Mutating a minibinder against a Roseibium Nudix hydrolase

The target was a Nudix hydrolase from an unclassified Roseibium.

Target sequence: MTIGARVIVLNDKGQVLLVRHSYLKGWYLPGGGIDPGETAGEAAAREVLEEAGVRATEPPELLGLFLNKRGMGRDHVALYVLRDWEPTDVYLLPNREILEADFFDHGQLPEDVTDATRARLDEFSKGKLPTSSYW

Starting binder sequence: SKEIEKVFKEIEKLKKEIEKYLEELKKVAGEDNPDTKVVANFLKNIREDLEKYRKDGPELEEIRNFAFIAKQMLQQLIILYKRAKAEKAANQ

The predicted pose of the binder on its target:
């Protein structure tokens, strides 16, 4: 049984941050596992800083807790939104793990974004994101 | 060991709190509501892993990691439950 964090990072235009990993195909919400001694919200803030150079200035807000059925129903995602942040000196720059990071309009997501990511973002943009569901 | 049993007691307390949240969610949303079913599945996974660890006799670090995961799940569920309850009260 596992739990990880994923983050909807919004800019002033209401666009969403996606990342492209060097070791995965497609575009994903930034996020990752929760380290010992931190909360899921702290992990959410740490992951967006590490992956995209985005520094939270307020704690990310928990939107929901989701079950990923692909992991035999035992892998969980804590989904956050981050609206209050500042860029750092490595903002959106590539690194060893992240080939590309950029903001996208909700209506113009990359074609190779995962089905789960597309579904959650569509629900979020329409104000219909459930607080608990399947990922 | 004494340390392992202390961690098992912590997990049992966390499980009981999740059980309480599930019962309150059943009252608010119904047993067939998808949110209720997802919480029930979180609880089922905790019960299964707890039973496995008790049978197998885990290393201390294994059971501590399980307790950490269970605590994270409970903390998120409590936040979501409190938000849902507050929103219901504001709409009345």
């Amino acid at each position: 049984m596992t739990i990880g964090a994923r983050v909807i990072v919004l800019n002033d235009k209401g666009q969403v941050l996606l990342v492209r990993h060097s070791y995965l195909k497609g575009w994903y919400l930034p996020g990752g596992g929760i380290d010992p001694g931190e909360t899921a919200g702290e992990a959410a803030a740490r992951e967006v800083l590490e992956e995209a150079g985005v520094r939270a200035t307020e704690p990310p807000e928990l939107l929901g807790l989701f079950l990923n059925k692909r992991g035999m129903g035992r892998d969980h995602v804590a989904l956050y939104v981050l609206r209050d942040w500042e860029p750092t000196d490595v903002y959106l720059l590539p690194n060893r793990e992240i080939l590309e990071a950029d903001f996208f309009d909700h209506g113009q997501l990359p074609e190779d974004v995962t089905d789960a990511t597309r579904a959650r973002l569509d629900e979020f943009s329409k104000g219909k994101l459930p607080t608990s569901s399947y990922w | 060991s004494k340390e392992i049993e202390k961690v098992f007691k912590e997990i049992e307390k966390l499980k009981k709190e999740i059980e309480k949240y599930l019962e309150e969610l059943k009252k608010v949303a119904g047993e067939d509501n998808p949110d209720t079913k997802v919480v029930a599945n979180f609880l089922k996974n905790i019960r299964e892993d707890l039973e496995k660890y008790r049978k197998d006799g885990p290393e201390l670090e294994e059971i501590r990691n399980f307790a950490f995961i269970a605590k994270q799940m409970l903390q998120q569920l409590i936040i979501l439950y409190k938000r849902a309850k507050a929103e219901k009260a504001a709409n009345q």

Every structure and binding outcome here came from prediction, not measurement.

The first trial paired K37L with N41D in the binder's second helix, and predicted affinity improved greatly. Asn41 had rested against target Leu67. Asp41 kept that contact and added a salt bridge to target Lys69 and a hydrogen bond to target Tyr134. Lys37 had lacked a steady partner, and Leu37 only grazed that tyrosine. The new charge pairing seemed the likelier contributor, but neither mutation was tested alone. Both entered the parent sequence, the best design so far and the basis for the next trial.

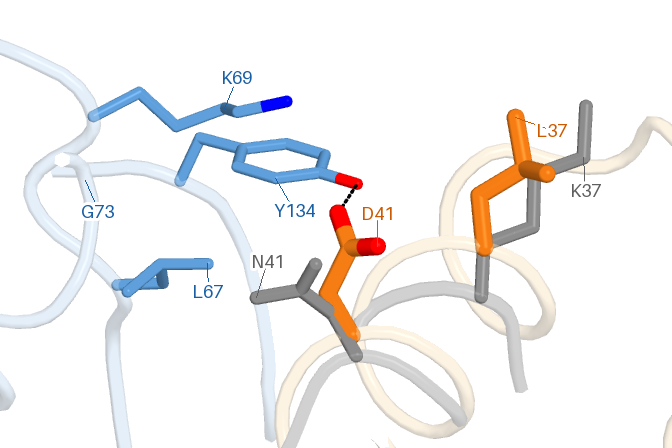
N41D and K37L near target Leu67, Lys69, Gly73 and Tyr134, with old side chains gray, new ones orange and target residues blue. These views use one predicted model apiece and draw its polar contacts as dashes; the discussion ignores those that don't recur across predictions.

The D49Y variant, also in helix 2, was predicted to be a much weaker binder than the parent sequence. Asp49 had formed a salt bridge with target Arg74, whereas the variant could not be placed on the target with confidence. A bulky, neutral ring cannot replace a carboxylate's charge, which probably mattered here.

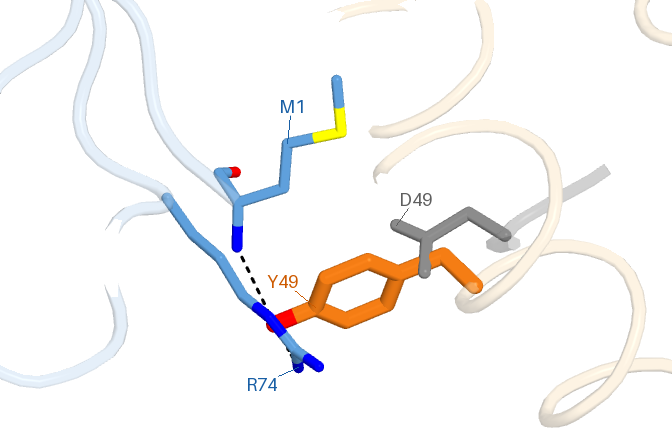
D49Y beside target Met1 and Arg74.

With L80T in helix 3, the binder was expected to bind far worse. Leu80 had lain against target Leu62, Gly64 and Leu65, while Thr80 only brushed target Thr131 and Ser132. Threonine was likely too short and polar to cover the patch formed by those leucines.

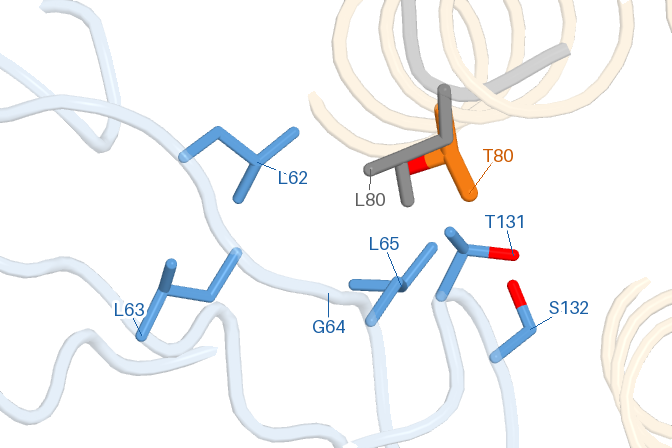
L80T with target Leu62, Gly64, Leu65, Thr131 and Ser132.

For the binder carrying M73R in helix 3, modelled association was strongly disfavored relative to the parent sequence. Met73 had nestled among target Met1, Ile3 and His76. No reliable pose emerged with arginine, so there were no new contacts to inspect, but burying a charge in these largely nonpolar surroundings was a plausible cost.

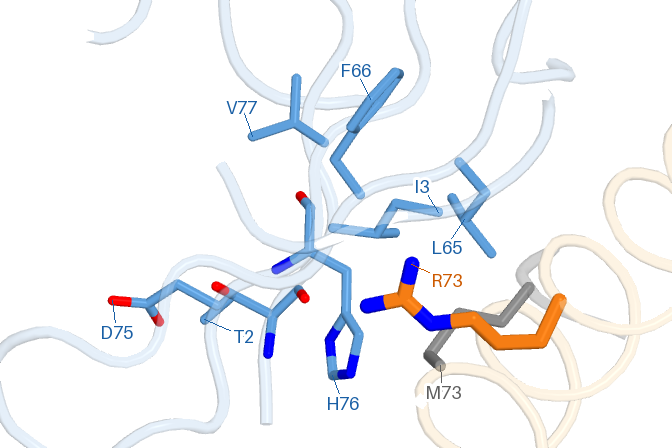
M73R laid onto the earlier design's pose, near target Ile3, Leu65, Asp75 and His76.

After D35H in helix 2 and L80N in helix 3, computed binding moved downward. Asp35 had hardly reached target Ser132, whereas His35 leaned on it and hydrogen-bonded to its backbone. Asn80 traded leucine's packing on target Leu62, Gly64 and Leu65 for hydrogen bonds to target Thr131 and Ser132. Together with L80T, this suggested that polar contacts were a poor exchange for nonpolar coverage, although the histidine's share was unknown. The parent sequence still carried only K37L and N41D.

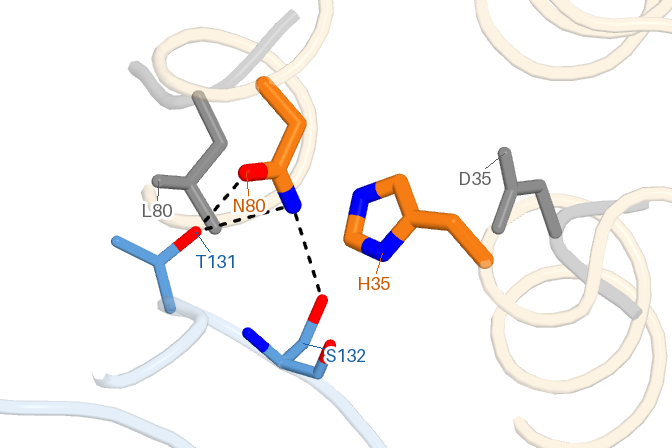
L80N and D35H near target Thr131 and Ser132, with the old binder laid onto the new pose.

Judged against the parent sequence, Q76L in helix 3 conferred improved predicted binding. Gln76 had touched target Leu62 and hydrogen-bonded to target Tyr80. Leu76 gave up the bond, kept the leucine contact and reached target Ala40. Apparently, a hydrophobic side chain between these aliphatic residues was worth more than the hydrogen bond, perhaps because an amide must shed water to enter such a site. Q76L was carried forward.

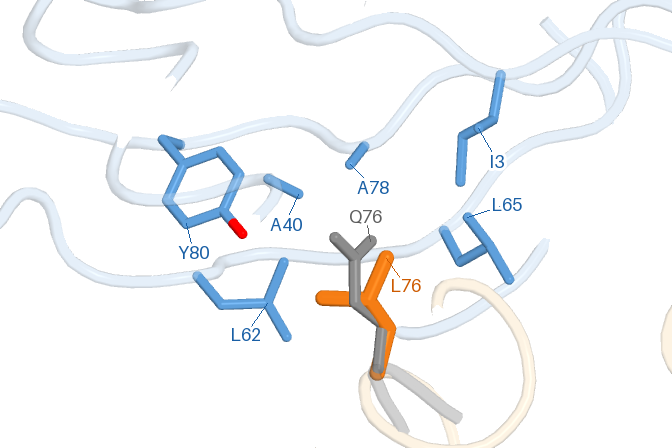
Q76L among target Ala40, Leu62 and Tyr80.

Predicted affinity after L77A, one position along, was sharply reduced. Leu77 had sat against target Leu65, and the alanine variant had no dependable bound arrangement. Trimming the side chain to a methyl group probably removed useful cover from that target leucine.

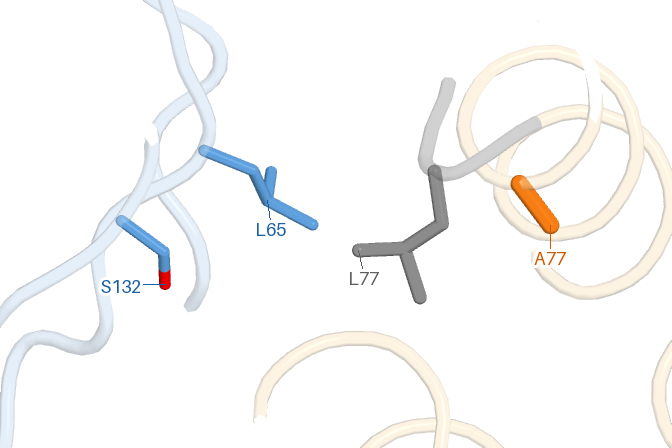
L77A beside target Leu65 and Ser132.

The V38L variant in helix 2 was a far weaker binder in the prediction. Leu38 met the same target residues as Val38, namely Ser132, Ser133 and Tyr134. Nearby, however, binder Asp41 stopped packing against target Tyr134, and binder Phe42 lost target Phe66 and Leu67. The longer side chain may have propped this stretch of helix away from the surface.

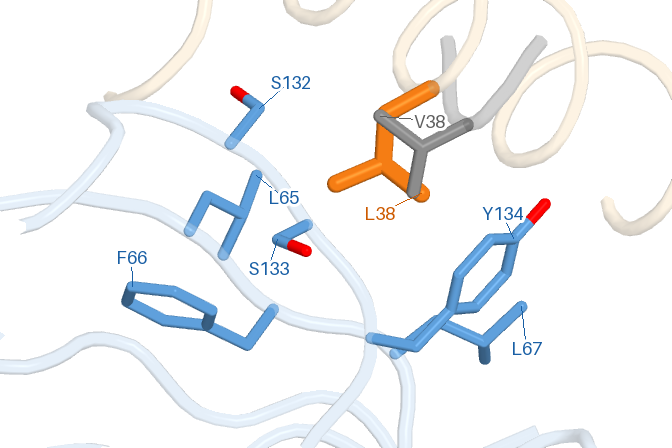
V38L with target Phe66, Leu67, Ser132, Ser133 and Tyr134.

With M73F, the binder was expected to bind much worse. In this parent sequence Met73 contacted target Met1 and His76, and Phe73 exchanged them for target Leu65. The salt bridge from binder Asp41 to target Lys69 also disappeared. Hydrophobicity alone seemed insufficient, and a broad, rigid ring may have fitted badly where flexible methionine could adapt.

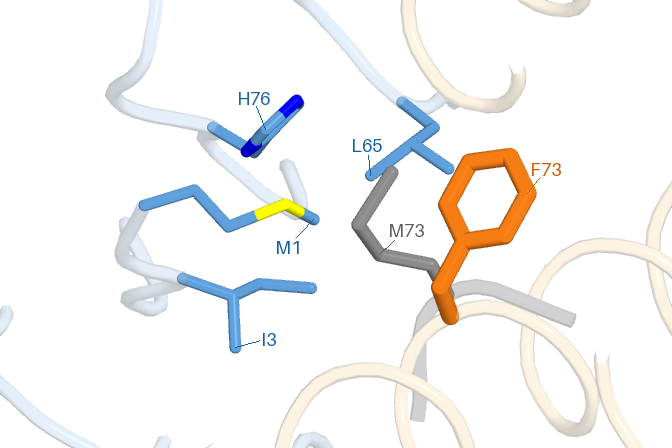
M73F among target Met1, Ile3, Leu65 and His76.

For the binder carrying I46M in helix 2, computed association was heavily disfavored. Both isoleucine and methionine touched target Met1, so the direct contact did not explain the drop. A turn away, binder Phe42 lost its hold on target Leu65, Phe66 and Leu67, hinting that the longer, unbranched side chain had disturbed its neighbor.

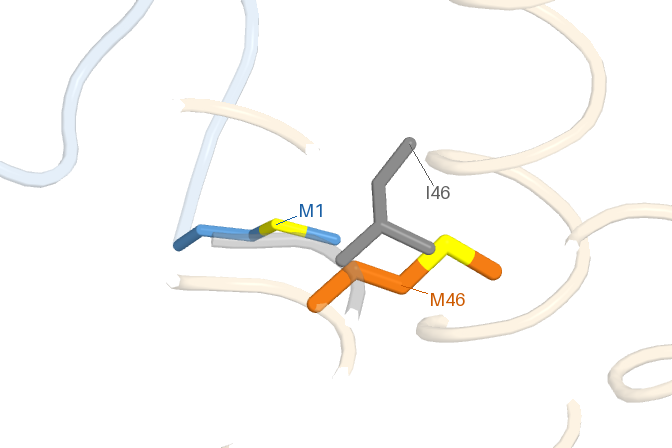
I46M next to target Met1.

After Q72D in helix 3, modelled binding moved downward. Gln72 had stretched across target Ile3, Ile34 and Thr39 and hydrogen-bonded to the target backbone at Glu38 and Ala40. Asp72 retained only the Ala40 bond. Aspartate is shorter and its charged side chain cannot donate a hydrogen bond, which likely made it a poorer match for this site.

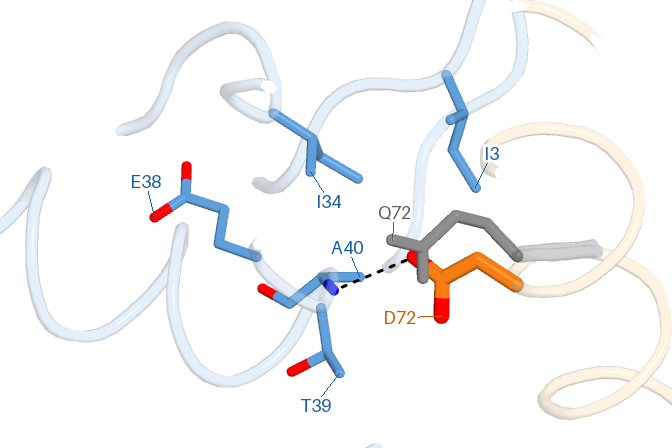
Q72D with target Ile3, Ile34, Glu38, Thr39 and Ala40.

Compared with the parent sequence, L76F conferred greatly diminished predicted binding. Phe76 kept leucine's contacts with target Ala40 and Leu62 and added target Ile3, Leu65 and Ala78. Its binder neighbors lost out, though: Gln72 no longer bonded to target Glu38, Leu77 left target Leu65, and Leu80 left target Leu62. The ring probably overfilled a space that suited leucine.

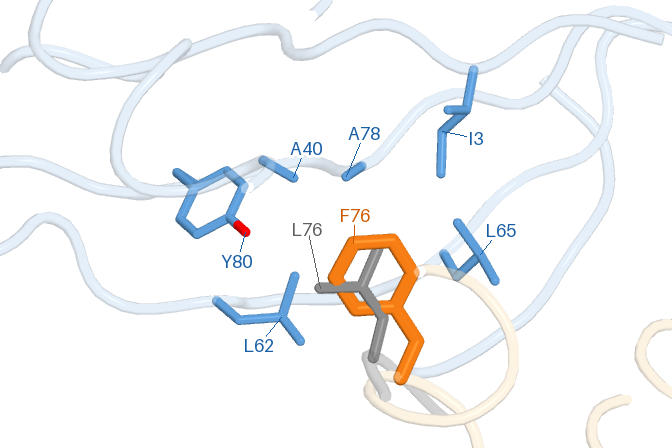
L76F among target Ile3, Ala40, Leu62, Leu65 and Ala78.

Computed affinity after N45Q in helix 2 and F68T in helix 3 was much reduced. Asn45 had hydrogen-bonded to target Arg74 and His76. Gln45 still touched the arginine but bonded only to the histidine. Phe68 had covered target Ile34, Asp35 and Pro36, while Thr68 found no lasting partner. Either loss could have contributed. The parent sequence remained the design with K37L, N41D and Q76L.

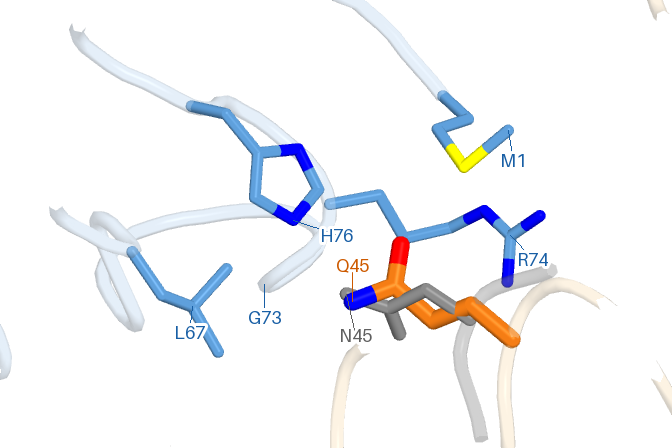
N45Q near target Gly73, Arg74 and His76.

The D35N variant was predicted to be a stronger binder than the parent sequence. Asp35 had only skimmed target Ser132, whereas Asn35 hydrogen-bonded to the backbone of target Leu65. A neutral amide can donate a hydrogen bond and is easier to bury than a carboxylate, which may explain the gain. It came even though binder Asp41 lost its salt bridge to target Lys69. D35N joined the parent sequence.

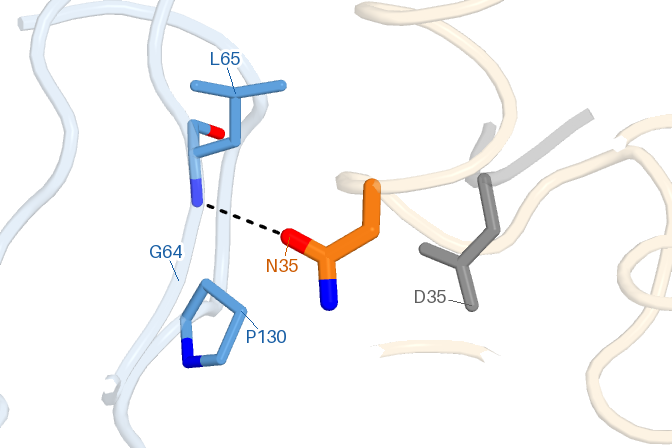
D35N near target Gly64, Leu65 and Pro130, with the old binder laid onto the new pose.

With P34R in helix 2 and F68D in helix 3, the binder was expected to bind about equally well. Pro34 had rested on target Pro130 and Ser132, its backbone bonding to target Ser133, while Arg34 made only glancing contact with target Ser133 and Tyr134. Asp68 gave up phenylalanine's packing on target Ile34 and Pro36. The contacts did not explain why these losses were tolerated. The result cast some suspicion on N45Q in the earlier pair, without isolating it. Neither P34R nor F68D was kept.

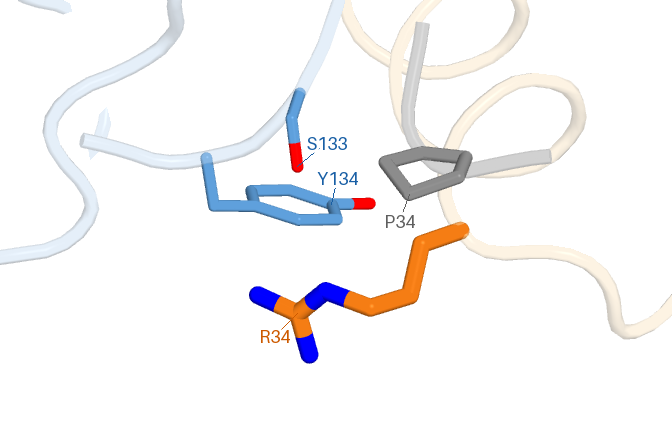
P34R near target Ser133 and Tyr134, with the old binder laid onto the new pose.

For the binder carrying I69V in helix 3, predicted association was roughly on par with the parent sequence. Ile69 had contacted target Ile3. The smaller Val69 met target Met1, Thr2 and Ile3, and binder Asn65 gained a hydrogen bond to the backbone of that methionine. The wider contact brought no clear benefit, and the parent sequence stayed as it was.

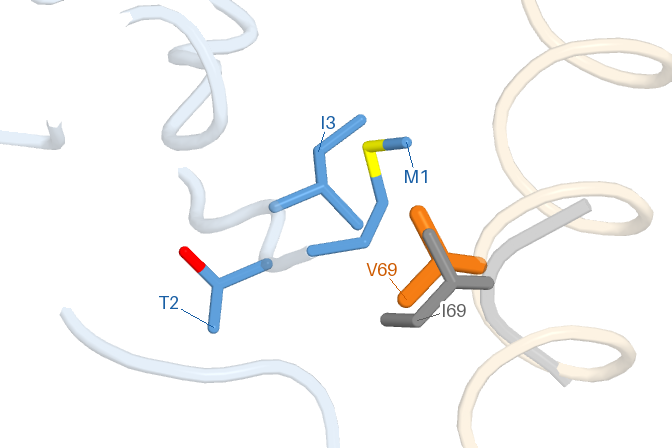
I69V beside target Met1, Thr2 and Ile3.

After M73I, modelled binding moved neither clearly up nor down. Ile73 touched target Ile3, Leu65 and His76, just as Met73 did in this parent sequence. Set beside the arginine and phenylalanine results, this suggested a preference for a medium-sized, nonaromatic hydrophobic residue. Methionine was retained.

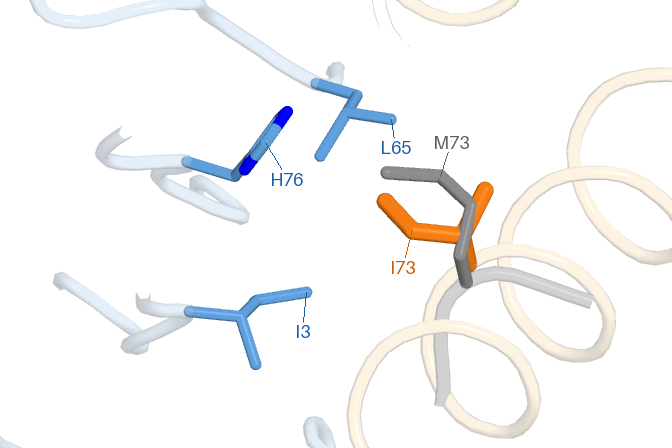
M73I among target Ile3, Leu65 and His76.

Judged against the parent sequence, F66I with I69V, both in helix 3, conferred improved predicted binding. Phe66 had leaned on target Met1, but Ile66 had no persistent target contact. Val69 again extended from target Ile3 to Met1 and Thr2, the bond from binder Asn65 returned, and binder Asn45 and Asp49 gained packing against target Arg74. Since I69V alone had been neutral, F66I appeared to make the difference, at least alongside valine. Removing the ring may have let the binder settle more comfortably, though the contacts did not establish that. Both mutations were kept.

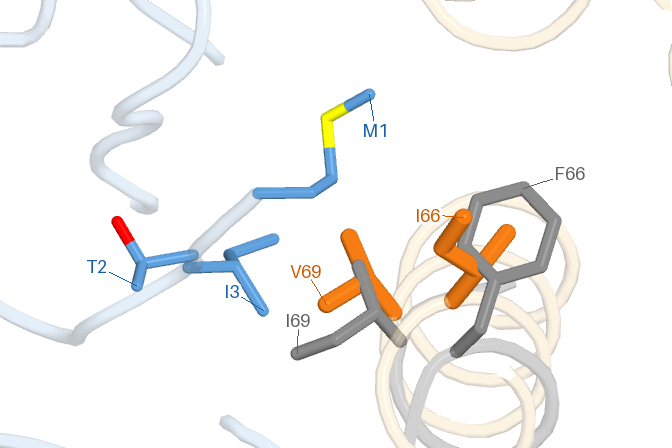
I69V and F66I with target Met1, Thr2 and Ile3.

The best design overall carried D35N, K37L, N41D, F66I, I69V and Q76L. Its interface was modelled with confidence, and it was predicted to bind far better than the starting design.

Final binder sequence: SKEIEKVFKEIEKLKKEIEKYLEELKKVAGEDNPNTLVVADFLKNIREDLEKYRKDGPELEEIRNIAFVAKQMLQLLIILYKRAKAEKAANQ

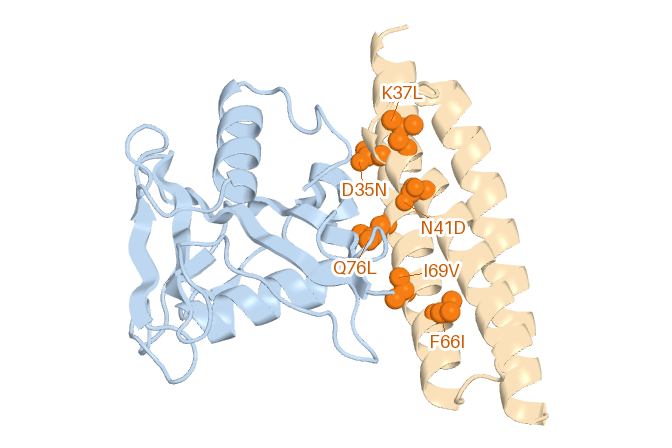
The final complex, with the target pale blue, the binder pale orange and side chains that differ from the start as orange spheres.

Overall, the predictions favored medium-sized hydrophobic side chains on helix 3, facing the target surface around Ile3, Ala40, Leu62 and Leu65. That meant leucine at binder positions 76, 77 and 80, methionine or isoleucine at 73, and valine at 69 paired with isoleucine at 66. On helix 2, they preferred the beta-branched Val38 and Ile46 to the longer replacements tried. Positions 46, 73 and 77 were sensitive to mutation even though they were not among the final model's steady contacts.

Around that core, the predictions favored polar groups of suitable reach: binder Asn35 and Gln72 bonding to the target backbone, and binder Asp49 pairing with target Arg74, which binder Asn45 and Glu48 also engaged. Leu37 and Asp41 were favored as a pair, although the Asp41 salt bridge did not persist. The changes to avoid, by these predictions, were aromatic rings at 49, 73 or 76, arginine at 73, aspartate at 72, alanine at 77 and small polar residues at 80.